User: How does this 63-residue minibinder sit on its target, a DUF4625 domain-containing protein from Ignavibacteriota?

Starting design: EYTFKVQIREVEDGDNRYYLVGVLAKDENGRYRFFLFEIPRDDYDEDEAIEYAIDLAEERLAQ

Target: MKKLILIFITLTFFSCTKKQEKLELFSEEAFAFYLEESWELNASARVKGFTQVEDDDDNYNAKLSYTINLITPAADTLSDVDYGLMDETREEEMMDLPLETQIEIDSSFAVGKYKIVFIVDDNLSQRTVTAEKEFELTKE

Here is the predicted structure of the unmutated complex.
Amino acid sequence: MKKLILIFITLTFFSCTKKQEKLELFSEEAFAFYLEESWELNASARVKGFTQVEDDDDNYNAKLSYTINLITPAADTLSDVDYGLMDETREEEMMDLPLETQIEIDSSFAVGKYKIVFIVDDNLSQRTVTAEKEFELTKE
Amino acid sequence: EYTFKVQIREVEDGDNRYYLVGVLAKDENGRYRFFLFEIPRDDYDEDEAIEYAIDLAEERLAQ
């Protein structure tokens, strides 16, 4: 009795891939204090899901940059009112990083509702995230 | 000696209810420092949260 039993062995490659975390801004806050000749805008956010690379000394490295824009009540954009780097090195993985900015707004600016725009680039993964927070200029 | 300006907001994040208190401190030389605190609303009312946030800011400034 000649029966050829063809057993198809399906090779399944189980790849253990680490899912890339979503780059996110969260906990955006903005406080503008009237100082008579100006306002001082103090604003913050936190960044998570950025790429971190372990170096030869068992340190984790993050490389980020940020840009801050403002949007006026008339919907005009004030570009690049602050910018910088958020490069960090730690002995442990970082869960998130703080972004803090302090901006002086001249007293000639109109009172009313503004938006601060946080723009963060993850330079290790070439990803960008943007978030906005409304704040108000008052003379109270 | 410091003077303080304070702004306070009520925040609710699920079951987590807190005040978000922004404290701007000015020193005798006119330099400013900003502090942001989250203060549980279960334990503090608005006036108590403001006073506590100023105390926390003073502790930070003393370091």

Expert: Three binder strands cover target Phe31 and Phe33, chiefly through Gln7, Leu20, Leu24, Phe34 and Leu36 of the binder. Binder Arg9 forms a salt bridge with target Glu29. All structures and binding effects here are computed, not measured. Residues are the binder's unless labelled as the target's.

User: Leu20 rests against target Glu29 and Phe31, while Gly22 grazes both target phenylalanines. What is the net effect of Leu20Lys with Gly22Phe?

Expert: A large predicted loss in binding. No reliable pose emerges. Charge beside an aromatic ring, or bulk where glycine left room, may spoil the fit.

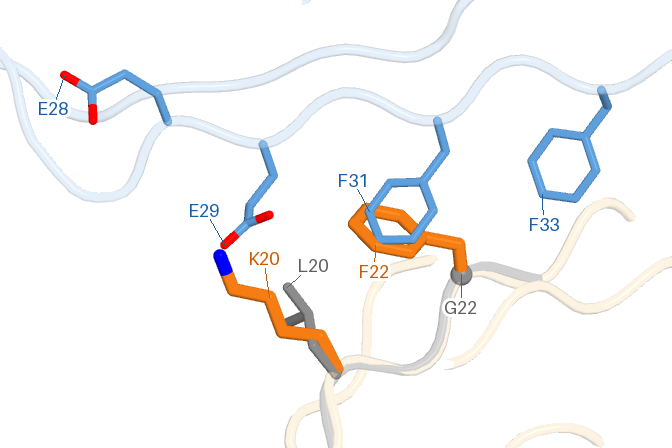
Leu20Lys and Gly22Phe overlaid near target Glu29, Phe31 and Phe33, with old side chains gray, new ones orange and target residues blue. These views use one predicted model apiece and draw its polar contacts as dashes; only those that persist from model to model count as bonds in the text.

User: Phe34 contacts target Phe31, Phe33 and Asn42. Would swapping in Phe34Thr and Leu20Arg be an upgrade?

Expert: No, a steep predicted downgrade, with no convincing placement. Threonine probably covers the target's rings poorly, and arginine brings charge to a hydrophobic contact.

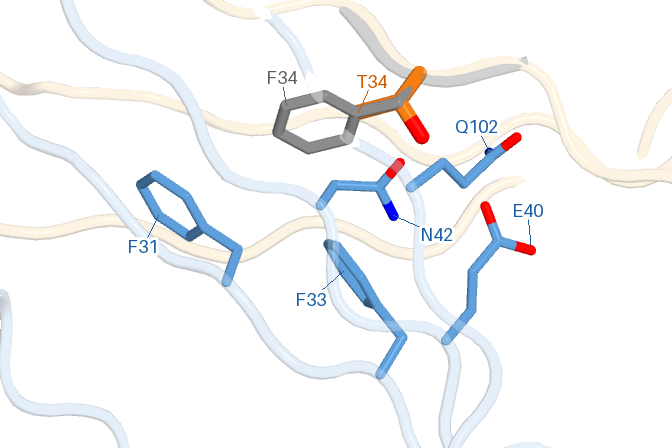
Phe34Thr overlaid near target Phe31, Phe33 and Asn42.

User: Besides its salt bridge, Arg9 touches target Phe31 and hydrogen-bonds to the backbone of target Ala30. Does Arg9Val with Leu20Trp raise, lower or preserve binding?

Expert: It lowers predicted binding sharply, leaving the pose uncertain. Valine cannot make those polar contacts, and tryptophan may be too large.

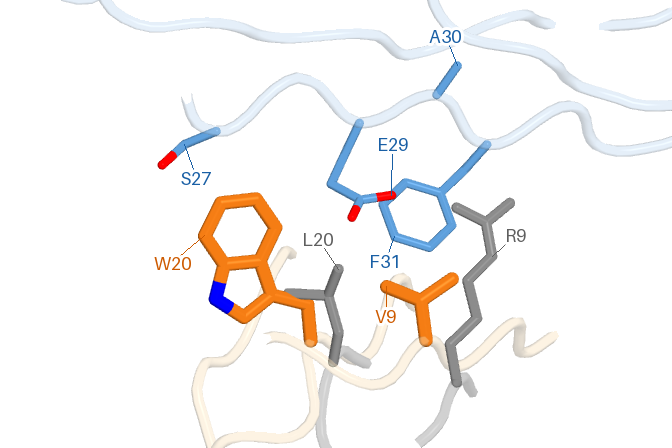
Arg9Val and Leu20Trp beside target Glu29, Ala30 and Phe31.

User: At those same positions, is Arg9Met with Leu20Gln worse than the running best?

Expert: Yes, it is predicted to be far worse, with no dependable pose. Methionine lacks arginine's charge, and polar glutamine may suit target Phe31 less than leucine does.

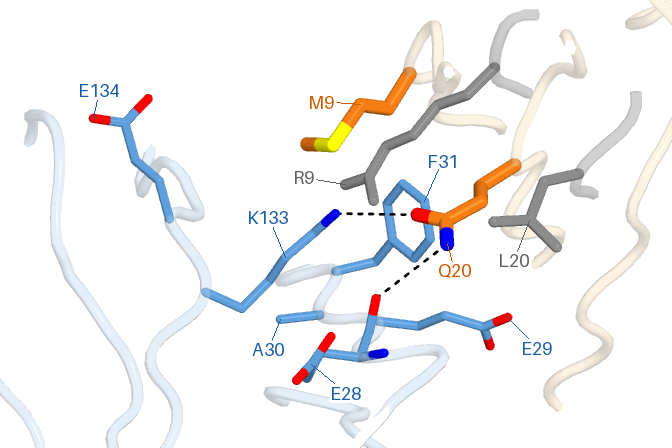
Arg9Met and Leu20Gln beside target Glu29, Phe31 and Lys133.

User: Gln7 lies across both target phenylalanines and hydrogen-bonds to the backbone of target Ala32. What would you expect from Gln7Thr with Arg9Ile?

Expert: Expect much weaker binding. The binder finds no clear seat, perhaps because neither shorter, branched side chain can reproduce the bonds to the target's backbone.

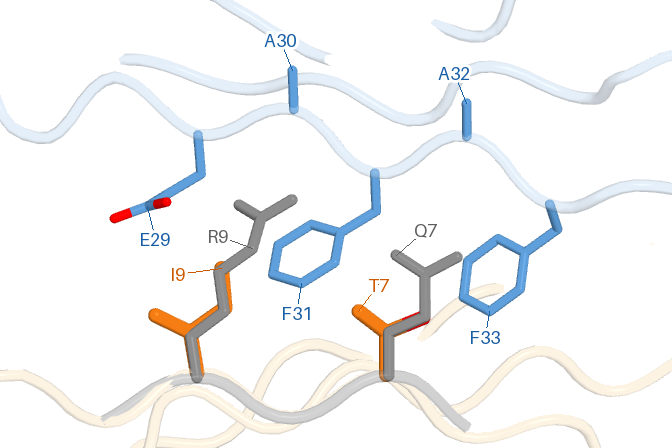
Gln7Thr and Arg9Ile overlaid near target Glu29 through Phe33.

User: Back beside target Phe31, would Leu20Arg with Gly22Trp make a poorer binder?

Expert: Yes, a far poorer one in the predictions, without a trustworthy pose. As in the first round, charge and bulk arrive together, so either could be responsible.

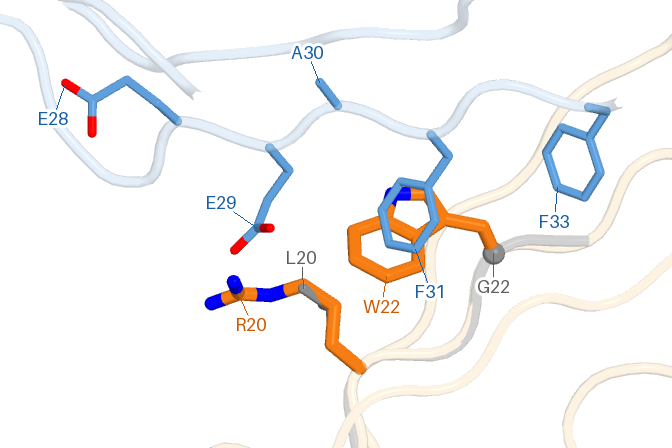
Leu20Arg and Gly22Trp overlaid near target Glu29, Phe31 and Phe33.

User: Leu24 leans on target Phe33. What is the net effect of Leu24Lys with Leu20Met?

Expert: A large computed loss, with the placement unresolved. Lysine may cover the ring poorly, or flexible methionine may fit less snugly. The starting design remains the running best.

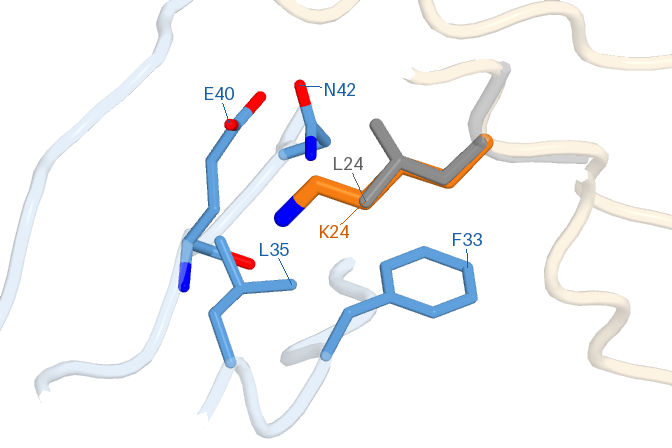
Leu24Lys overlaid near target Phe33, Leu35 and Glu40.

User: Val11 makes no lasting target contact, and Val23 only brushes target Phe33. Would Val11Arg with Val23Met be an upgrade?

Expert: Yes, a predicted upgrade, and both edits carry forward. Arg11 forms a salt bridge with target Glu29, plausibly the source of the gain, although it nears the like-charged target Lys133. Met23 still hardly meets the target. Elsewhere, Leu24 reaches target Leu35, and Leu36 leaves target Glu29.

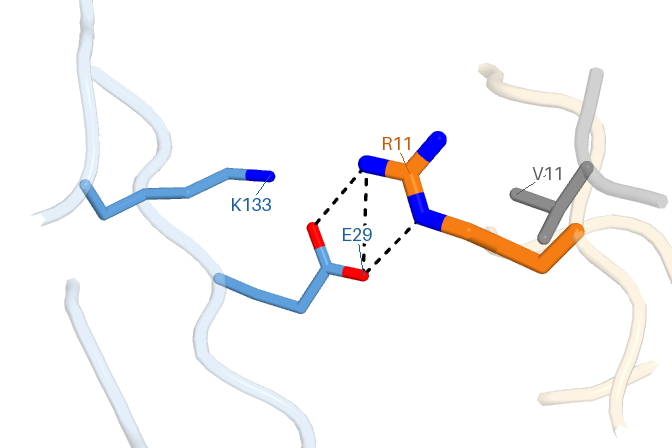
Val11Arg beside target Glu29 and Lys133.

User: Gln7 and Arg9 bond to the target's backbone, while loop residue Asp45 has no steady partner there. Do Gln7Leu, Arg9Asp and Asp45Thr together raise, lower or preserve binding?

Expert: They greatly lower modelled binding, and no pose is convincing. Losing both hydrogen bonds while placing an acid near target Glu29 may contribute, but no edit is isolated.

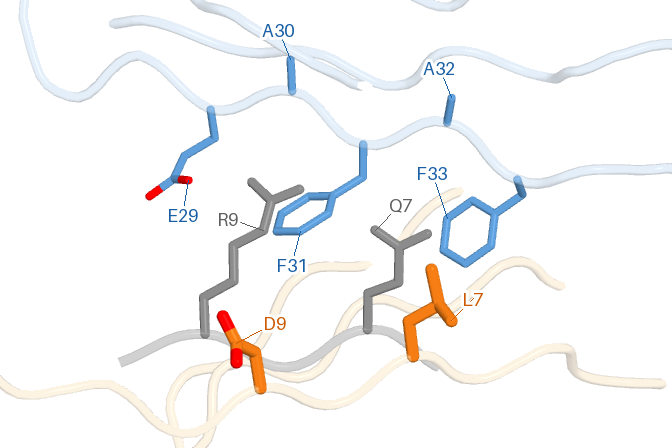
Gln7Leu and Arg9Asp beside target Glu29 through Phe33.

User: Val6 skims target Phe33, Tyr32 touches target Leu35, and Arg9 and Leu20 meet target Glu29 and Phe31. Is a variant with Val6Thr, Arg9Asp, Leu20Ile and Tyr32Arg worse than the running best?

Expert: No, it is predicted to be better, and becomes the running best. Asp9 forms a salt bridge with target Lys133 while lying against target Phe31 and the like-charged target Glu29. Arg32 keeps target Leu35 and adds a salt bridge with target Glu40. Thr6 and Ile20 keep their predecessors' contacts. Arg11 gains target Ser27 and no longer sits close to target Lys133, while Lys5 and Leu24 lose target Leu35. Better charge pairing is a likely reason, though Arg9Asp also appears in the previous round, so its companions matter.

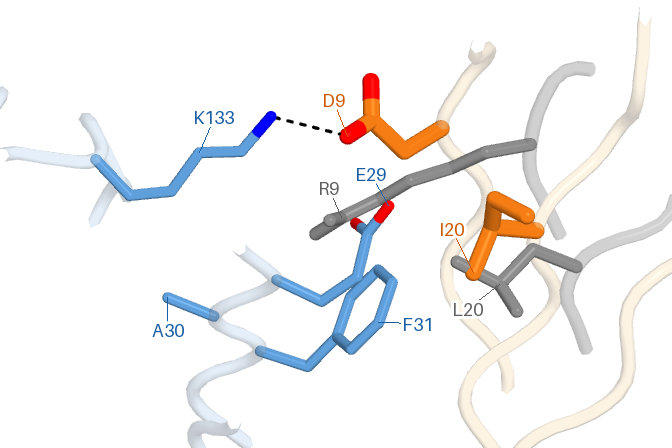
Arg9Asp and Leu20Ile beside target Glu29, Phe31 and Lys133.

User: Leu24, Phe34 and Leu36 cover the target's phenylalanine patch, which Thr6 just grazes. What would you expect from Thr6Phe, Leu24Ile, Phe34Gln and Leu36His?

Expert: Expect weaker binding. The binder moves: Gln34 pairs backbones with target Glu104 and Asp106, His36 hydrogen-bonds to target Asp76, Ile24 meets target Val81, and Phe6 has no steady contact. A more polar face probably suits the original patch less.

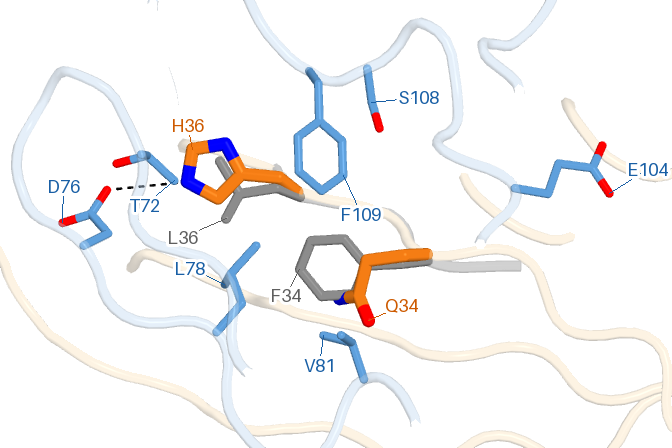
Phe34Gln and Leu36His, with the binders superimposed, near target Asp76, Val81 and Phe109.

User: Lys5 and Gln7 touch target Phe33, and Arg11 engages target Ser27 and Glu29. Would Lys5Arg, Gln7Val and Arg11Leu make a poorer binder?

Expert: Yes, a much poorer one by prediction, with no settled pose. Leucine cannot keep the salt bridge, and valine may fit badly against the rings.

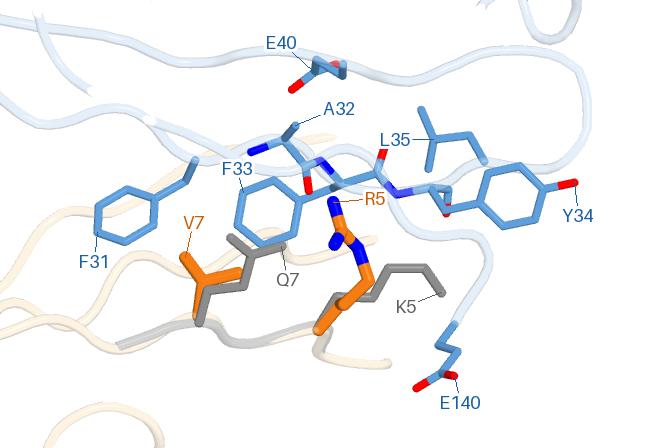
Lys5Arg and Gln7Val overlaid near target Phe31, Ala32 and Phe33.

User: Gln7 still bonds to target Ala32, and Leu36 now touches target Glu29 and Phe31. What is the net effect of Gln7Ala with Leu36Met?

Expert: Essentially no net effect is predicted, so the running best stands. Ala7 touches both rings without the hydrogen bond, and Met36 keeps leucine's contacts. That bond seems dispensable here, unless methionine offsets its loss.

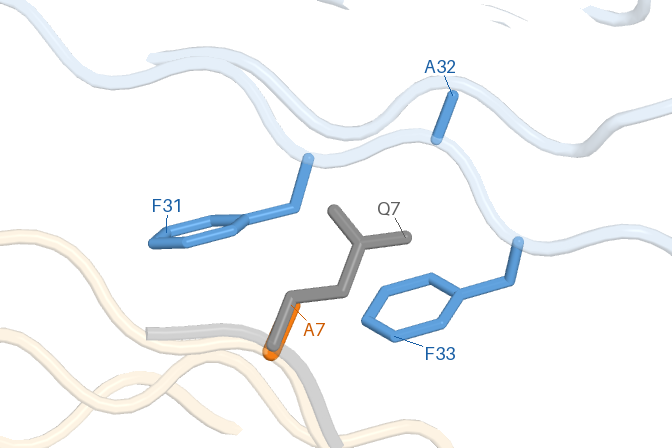
Gln7Ala beside target Phe31, Ala32 and Phe33.

User: Neither Tyr18 nor loop residue Arg41 contacts the target consistently. Would Tyr18Leu and Arg41Gln, together with Leu36Met, be an upgrade?

Expert: Yes, a computed upgrade, and all three join the running best. Met36 again meets target Glu29 and Phe31, while Leu18 and Gln41 remain off the interface. The contacts do not explain the gain.

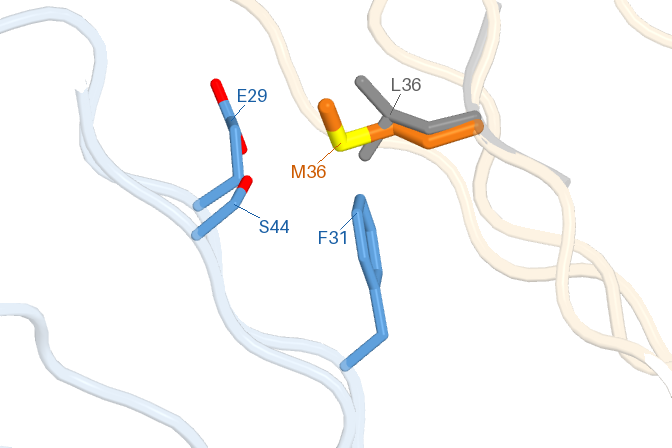
Leu36Met beside target Glu29, Phe31 and Ser44.

User: Arg32 pairs with target Glu40, and Phe34 covers both target rings. Does Arg32Lys with Phe34Met raise, lower or preserve binding?

Expert: It lowers predicted binding. In a different pose, Lys32 forms a salt bridge with target Asp82, and Met34 nestles among target Leu78, Val81, Ile103 and Phe109. Losing the aromatic side chain may loosen the original seating.

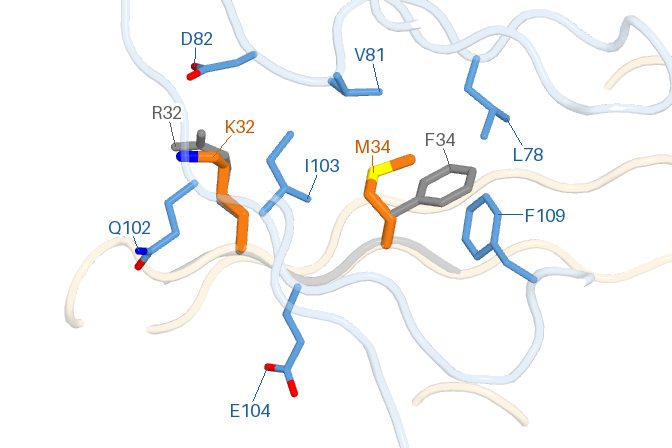
Arg32Lys and Phe34Met, with the binders superimposed, near target Leu78, Asp82 and Phe109.

User: Gln7, Ile20 and Leu24 press on the target's aromatic patch, with Gly22 scarcely touching it. Would Gln7Leu, Ile20Trp, Gly22Val and Leu24Val make a poorer binder?

Expert: Yes, a far poorer one as modelled. The binder shifts, putting Trp20 against target Asp76 and Leu78 and Val22 against target Leu78, while Leu7 and Val24 lose steady contact. Added bulk at 20 and 22 may crowd the original site.

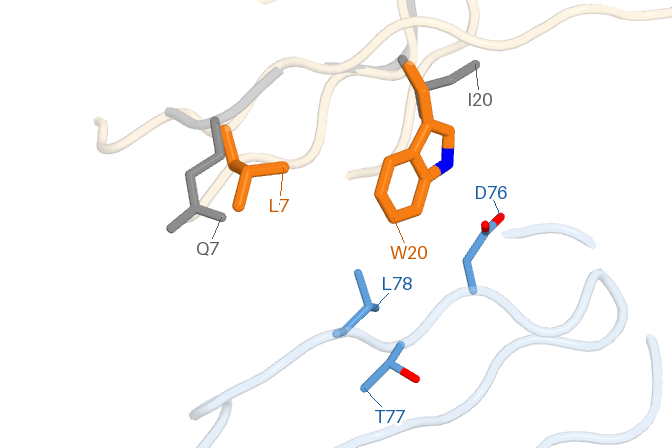
Gln7Leu and Ile20Trp, with the binders superimposed, near target Asp76, Thr77 and Leu78.

User: Which design is best overall, and what does this target want?

Expert: The best comes from the Tyr18Leu, Leu36Met and Arg41Gln round and is predicted to bind far better than the start: EYTFKTQIDEREDGDNRLYIVGMLAKDENGRRRFFMFEIPQDDYDEDEAIEYAIDLAEERLAQ

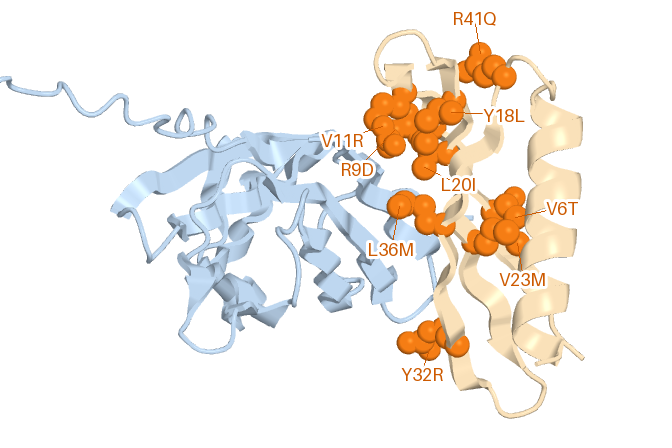
The final complex, with the target pale blue, the binder pale orange and side chains that differ from the start as orange spheres.

The predictions favor a close-fitting hydrophobic center over target Phe31 and Phe33. On the binder, that means aromatic Phe34, leucine or isoleucine at 20, Leu24, methionine or leucine at 36, and tiny Gly22. Lys5 adds packing, and position 7 accepts glutamine or, alongside Met36, alanine.

Around that center they favor complementary charges: Arg11 with target Glu29, Asp9 with target Lys133, and Arg32 with target Glu40.

Because the edits come in groups, individual preferences remain inferences. With that caution, the predictions favor avoiding charged, polar or bulky residues at 20, larger side chains at 22, threonine, valine or leucine at 7, and replacement of Phe34.